The target was an HPr-rel-A system PqqD family peptide chaperone from Methyloversatilis discipulorum: MNRVLWSLVTPEAMSVVNWPDGSVLYNARTTTTTMLTRTAGAIVARLKAGAADTDALAGLWPADDDLPLLELLDALARHGILRAAD

The starting binder was a nanobody of 126 residues: EVQLVESGGGLVQPGGSLRLSCAASGRISSFFAMAWYRQAPGKGRELVAGINNEGPIIYADSVKGRFTISRDNAKNTLYLQMNSLRPEDTAVYYCAAVSARNDFLLPVTPESFDYWGQGTLVTVSS

Modelled complex:
Amino acid sequence: MNRVLWSLVTPEAMSVVNWPDGSVLYNARTTTTTMLTRTAGAIVARLKAGAADTDALAGLWPADDDLPLLELLDALARHGILRAAD
Amino acid sequence: EVQLVESGGGLVQPGGSLRLSCAASGRISSFFAMAWYRQAPGKGRELVAGINNEGPIIYADSVKGRFTISRDNAKNTLYLQMNSLRPEDTAVYYCAAVSARNDFLLPVTPESFDYWGQGTLVTVSS
């Protein structure tokens, strides 16, 4: 369905620390810290391993059709955390 | 209509401990995030510790291992336990909060927080 490929803007500068209820993102290039929801943190952690299309990211929650994945990806992109490739 | 009131500041010797409290007029479980910030004379406000409803606790590097943030929903209070205090911890400490949101992320900067207390002074000196 979706052929959009997502990647982190600066994966080598981004560190994610996962907690039971959520995550913290540190960007060493900008020296900024961001609190992430659990689902936002899982997206960033997955993209640290490489780019992934929208369907692959949706696969992180295969039984959750209520997750607003496109809204989540757009929010992360608006904050300069990830981008659509190309 | 939301009020945050800090208490527990004071004068303490280096190596000592203090516990700060932040009493809220509204339920703290309805905030998306709460944090402690501090401001030393002549400087901007800096993050000390933050906690949100979705889970993470964050600390400034300068306080990790010494300070502990926690909250008690029954008492509607946010706490900061400060141990092994140093003179450089001297500052006015502020409680801050932001309302529940549908956002997936919150940059940890003072501009992200809507509600602030008046502050409580902590002085660490011999």

The site comprised the target's strand from Thr32 to Leu36, the adjoining Thr37, a patch around Trp19 and Val24, and a helical face from Glu71 to His79. The binder's CDR3 loop hydrogen-bonded along the strand and set Phe104 and Leu105 against the helix, while its CDR2 loop covered target Val24 and Met35. Numbering is sequential along each chain and follows no antibody scheme. All structures and changes in binding were computed rather than measured. Each design was built on and compared with the best so far, called the template.

The first design carried p.Leu105Asn, replacing a CDR3 leucine that rested against target Thr34, Leu76 and His79. The predicted outcome for binding was a steep decline. No reliable pose emerged, but a polar amide was probably a poor match for the largely nonpolar space between strand and helix.

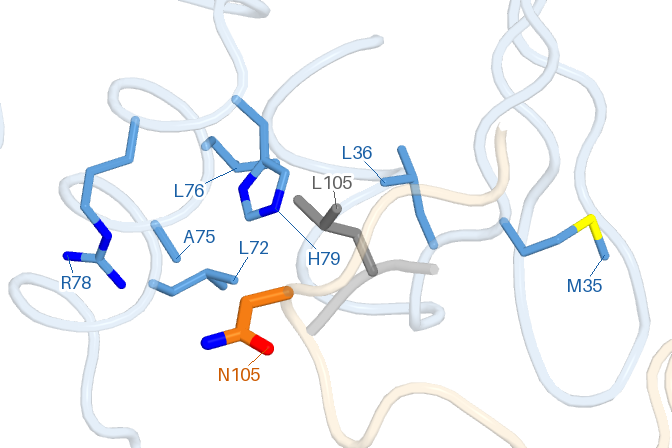
The substitution p.Leu105Asn, with the old side chain gray, the new one orange, and target residues including Leu36, Leu76 and His79 blue. These views use one predicted model apiece and draw its polar contacts as dashes; the text follows the consensus of the predictions, so the two can differ.

In CDR2, p.Ile57Ala shortened a residue that only grazed target Trp19. Carrying it, the binder was predicted to bind much like the template, which was retained. Alanine also grazed Trp19, and although nearby contacts shifted, the larger side chain appeared dispensable.

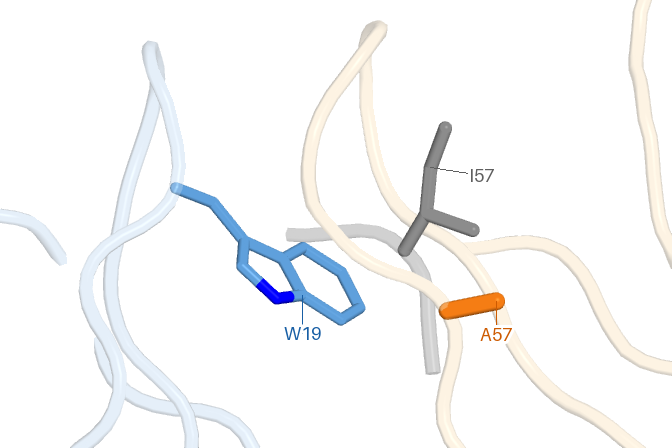
The substitution p.Ile57Ala beside target Trp19.

The substitution p.Pro107Leu replaced a CDR3 proline in faint contact with target Thr33, Thr34 and His79. Due to this change, the modelled interaction was undermined. The complex could not be placed with confidence, and the proline's sparse contacts did not explain the loss.

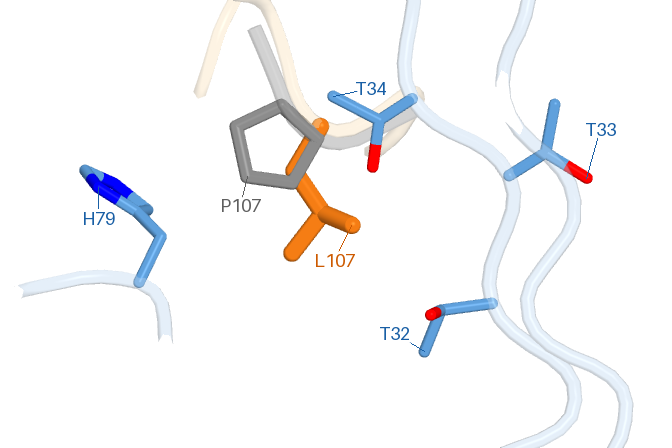
The substitution p.Pro107Leu with target Thr32, Thr33, Thr34 and His79.

Binder Val108, changed by p.Val108His, had paired its backbone with target Thr33 and packed against Thr33 and Met35. Upon substitution, the complex was predicted to form far less readily. No dependable pose was obtained; the larger, more polar ring may have fitted badly so close to the strand.

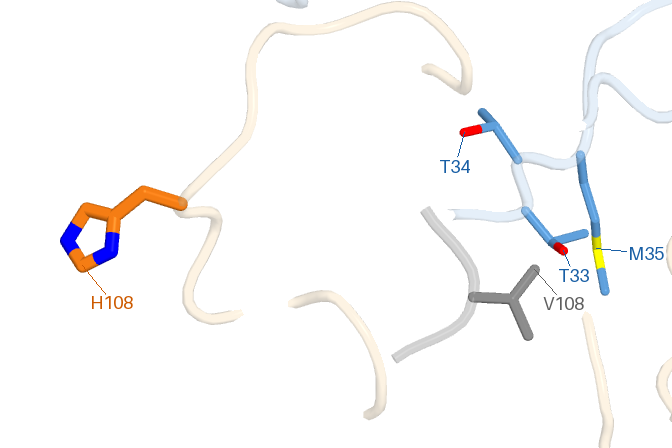
The p.Val108His variant laid onto the template's pose, with target Thr33, Thr34 and Met35.

One design combined p.Leu105Phe and p.Val108Ile, enlarging the leucine against target Thr34, Leu76 and His79 and the valine against Thr33 and Met35. The pair made predicted binding weaker. The new contacts were uncertain. Both residues stayed hydrophobic, suggesting a problem of size or shape, though neither could be blamed alone.

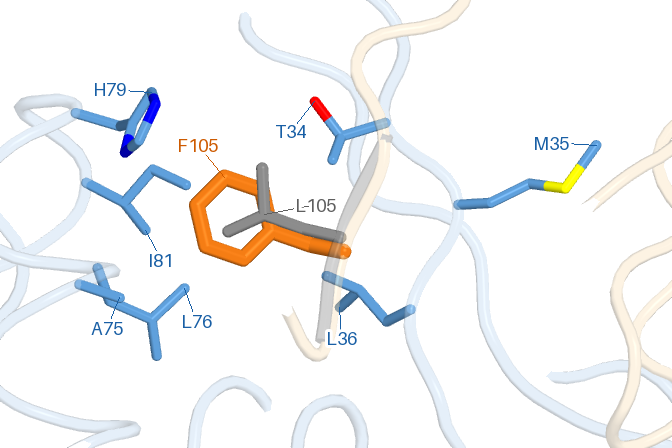
The substitution p.Leu105Phe among target Thr34, Leu36, Leu76, His79 and Ile81.

The substitution p.Asn52Thr was made where CDR2 lay against target Met35. The computed outcome for binding was an improvement, and this design became the template. Threonine kept the contact, while binder Glu54 lost its packing against target Thr37. A compact side chain with a methyl group may have suited the methionine better than an amide did.

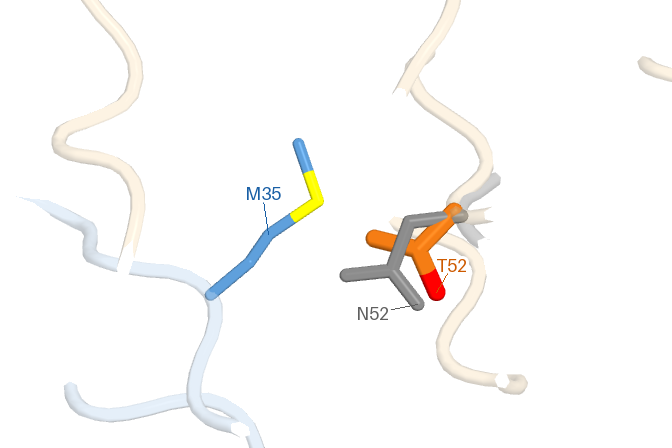
The substitution p.Asn52Thr beside target Met35.

In the new template, p.Leu105Ser replaced a leucine touching target Thr34, Ala75, Leu76 and His79. With serine, the binder was expected to bind worse than the template. Its pose was unresolved, but a small hydroxyl side chain would probably leave that surface unfilled.

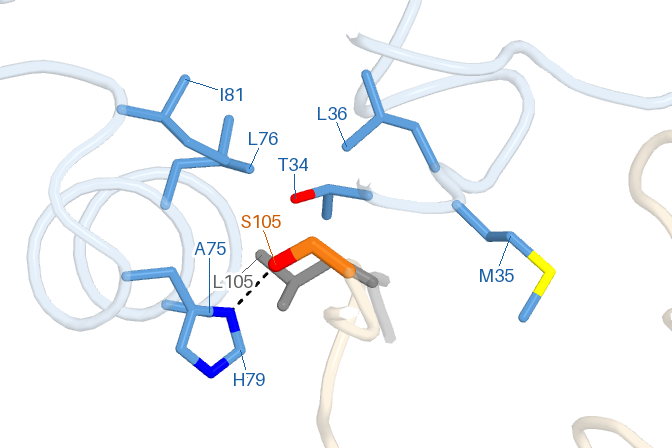
The substitution p.Leu105Ser with target Thr34, Ala75, Leu76 and His79.

The substitution p.Pro56Leu altered a CDR2 proline lying on target Trp19, Gly22 and Val24. The modelled interaction was reinforced, and Leu56 joined Thr52 in the template. Leucine kept those contacts and also reached target Ser23 and Met35, probably covering the hydrophobic patch more fully. Binder Glu54 regained target Thr37 and hydrogen-bonded to the Arg38 backbone, while binder Ile58 drew away from target Val24 and Thr33.

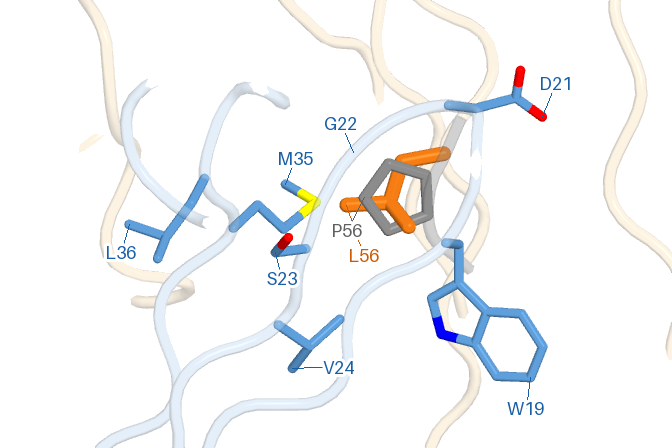
The substitution p.Pro56Leu with target Trp19, Gly22, Ser23, Val24 and Met35.

With p.Leu105Glu, an acidic residue replaced the leucine then touching target Thr34, Ala75 and His79. In the prediction, the complex formed much less readily. There was no trustworthy pose to inspect, but burying a carboxylate would be expected to carry a high desolvation cost.

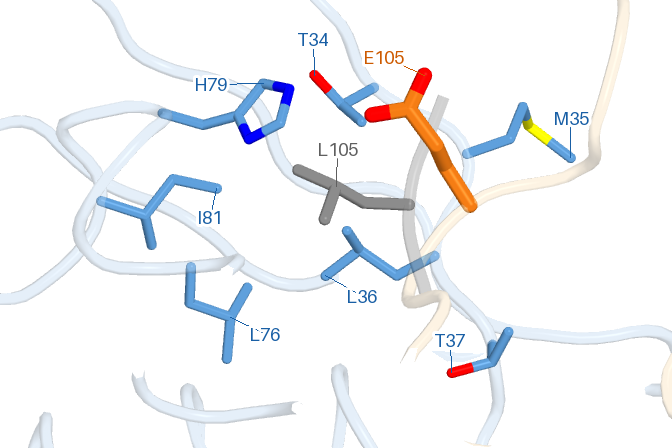
The substitution p.Leu105Glu among target Thr34, Leu36, Leu76 and His79.

The substitutions p.Ala33Val and p.Thr52Ile were made together around target Met35, which the CDR1 alanine brushed and the CDR2 threonine packed against. They made computed binding weaker. Both new side chains packed against Met35, but binder Glu54 lost its contacts with target Thr37 and Arg38. Added bulk at either position may have displaced the loop.

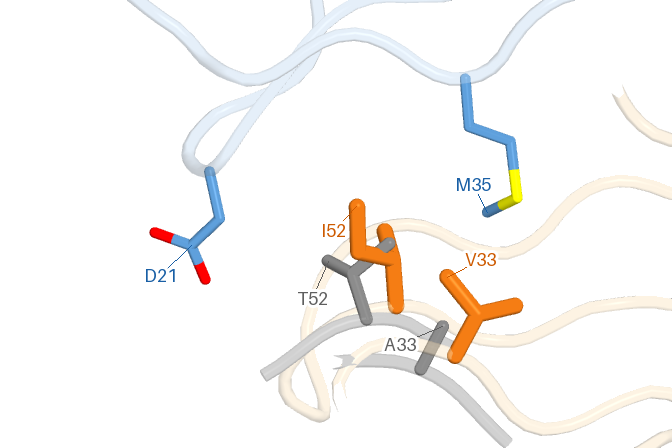
The substitutions p.Ala33Val and p.Thr52Ile with target Asp21 and Met35.

The substitution p.Ile58Val trimmed a CDR2 side chain resting on target Met35. The predicted outcome was a decline in binding. Valine touched both Val24 and Met35 of the target, but binder Phe32 lost target Thr37, and binder Glu54 lost its hydrogen bond to target Arg38. The shorter residue may have changed how the binder sat.

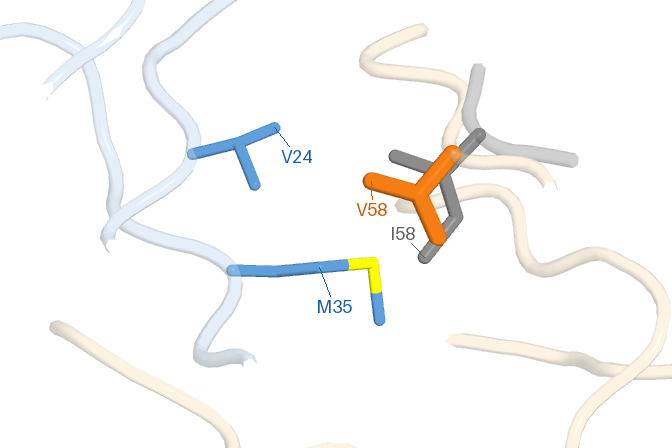
The substitution p.Ile58Val beside target Val24 and Met35.

With p.Leu56Gly, the side chain spanning target Trp19, Gly22, Ser23, Val24 and Met35 was removed. This binder was predicted to bind worse than the template. Glycine merely skimmed target Asp21, and hydrogen bonds from binder Glu54 to target Arg38 and from binder Phe104 to the target Thr37 side chain disappeared. Lost hydrophobic packing was the likely cause.

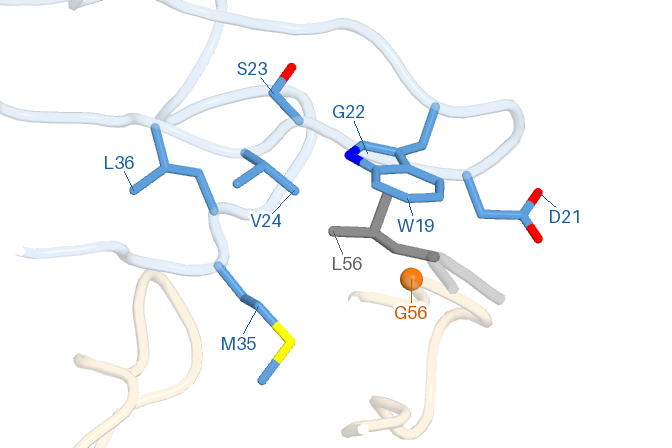
The substitution p.Leu56Gly with target Trp19, Asp21, Val24 and Met35.

Another design paired p.Glu54Arg with p.Gly55Ala. The glutamate had packed against target Thr37 and bonded to the Arg38 backbone, while the glycine lightly touched target Asp21. Due to the pair, the modelled interaction was severely undermined. No convincing pose was found. Arginine could not have accepted the glutamate's hydrogen bond, and alanine may have strained the loop, but these effects were not separated.

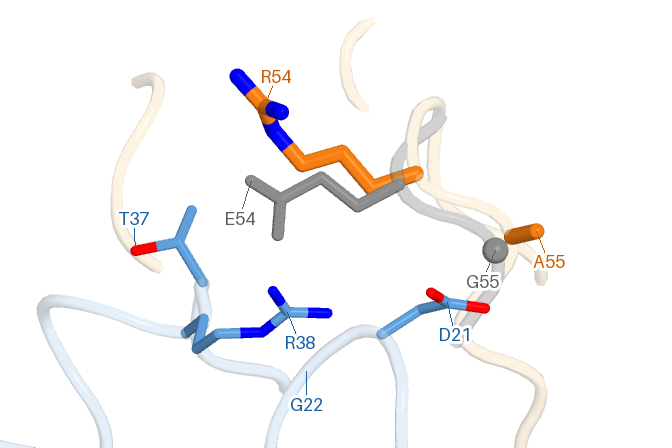
The substitutions p.Glu54Arg and p.Gly55Ala with target Asp21, Gly22, Thr37 and Arg38.

The same glycine, at the fringe of target Asp21, was changed alone by p.Gly55Arg. The complex was then expected to form less readily. Arginine packed against Asp21 without forming a salt bridge. That contact did not explain the decline; the loop may have needed the backbone freedom of glycine.

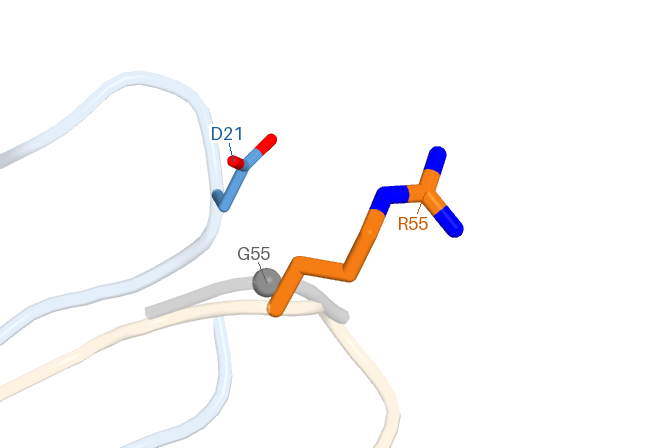
The substitution p.Gly55Arg beside target Asp21.

In CDR3, p.Leu106Val replaced a residue that both packed against target Met35 and paired with its backbone. The substitution made predicted binding stronger, and Val106 entered the template. The contacts were unchanged and offered no explanation, although β-branched residues favor the extended conformation that strand pairing requires.

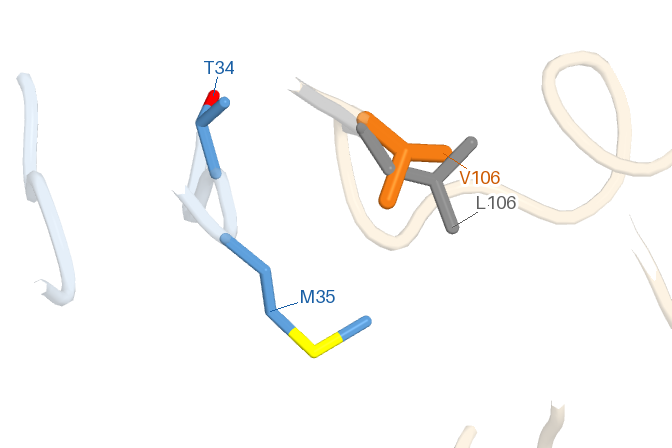
The substitution p.Leu106Val with target Thr34 and Met35.

The substitution p.Leu56Ser put a small polar residue where leucine covered target Trp19, Gly22, Ser23, Val24 and Met35. Carrying it, the binder was predicted to bind far worse than the template. Serine touched Gly22 and hydrogen-bonded to the Ser23 backbone, which apparently could not repay the lost nonpolar contact. Binder Phe104 also lost a hydrogen bond to target Thr37, and binder Leu105 parted from target Leu36.

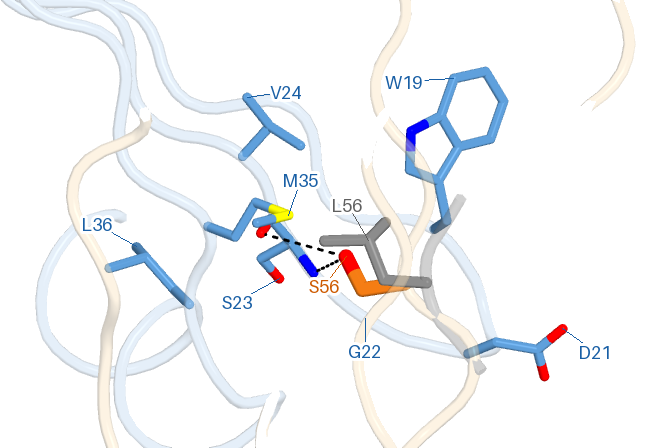
The substitution p.Leu56Ser with target Trp19, Gly22, Ser23, Val24 and Met35.

The substitutions p.Asp103Arg and p.Pro107Glu were combined in CDR3, where the aspartate scarcely reached target Thr37 and the proline now rested on target His79. The computed interaction was reinforced, and both were kept. Arg103 formed a salt bridge with target Glu71, whereas Glu107 only brushed target Thr32, Thr33 and Thr34. The charge pair was a plausible contributor, but neither substitution was tested alone.

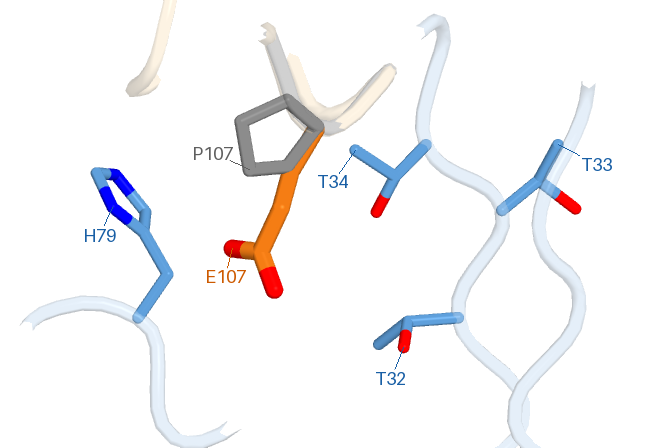
The substitution p.Pro107Glu with target Thr32, Thr33, Thr34 and His79.

The best design thus carried p.Asn52Thr, p.Pro56Leu, p.Asp103Arg, p.Leu106Val and p.Pro107Glu. Its predicted binding was far better than that of the starting binder, with moderate confidence in the modelled interface. Its sequence was: EVQLVESGGGLVQPGGSLRLSCAASGRISSFFAMAWYRQAPGKGRELVAGITNEGLIIYADSVKGRFTISRDNAKNTLYLQMNSLRPEDTAVYYCAAVSARNRFLVEVTPESFDYWGQGTLVTVSS

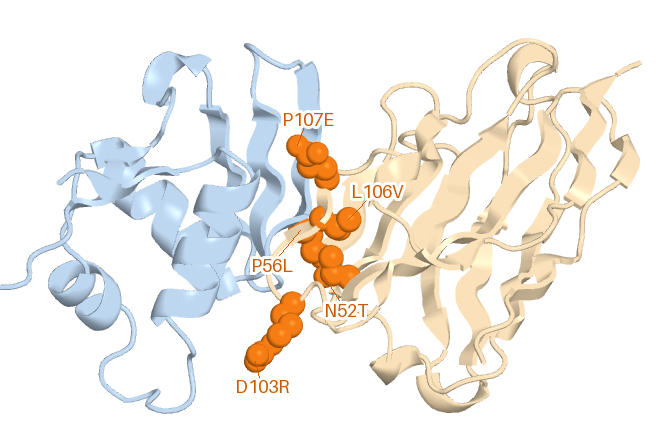
The final complex, with the target pale blue, the binder pale orange, and side chains that differ from the start as orange spheres.

The predictions favored a binder whose CDR3 paired with the target backbone, through Phe104 to target Thr37, Val106 to target Met35 and Val108 to target Thr33. Valine suited binder positions 106 and 108, while Phe104 and Leu105 supplied hydrophobic packing against the helix. Binder Arg103, opposite target Glu71, was favored in combination with Glu107. In CDR2, the predictions preferred compact Thr52 and hydrophobic Ile58 against target Met35, Leu56 across the target's Trp19 and Val24 patch, and retention of Glu54 and Gly55; position 57 tolerated alanine.

The predictions disfavored polar or charged residues at binder position 105, glycine or serine at 56, histidine at 108, leucine at 107, arginine at 55 and valine at 58. They also disfavored combining Arg54 with Ala55, and adding bulk jointly at 33 and 52 or at 105 and 108, where hydrophobic character alone appeared insufficient without the right size and shape.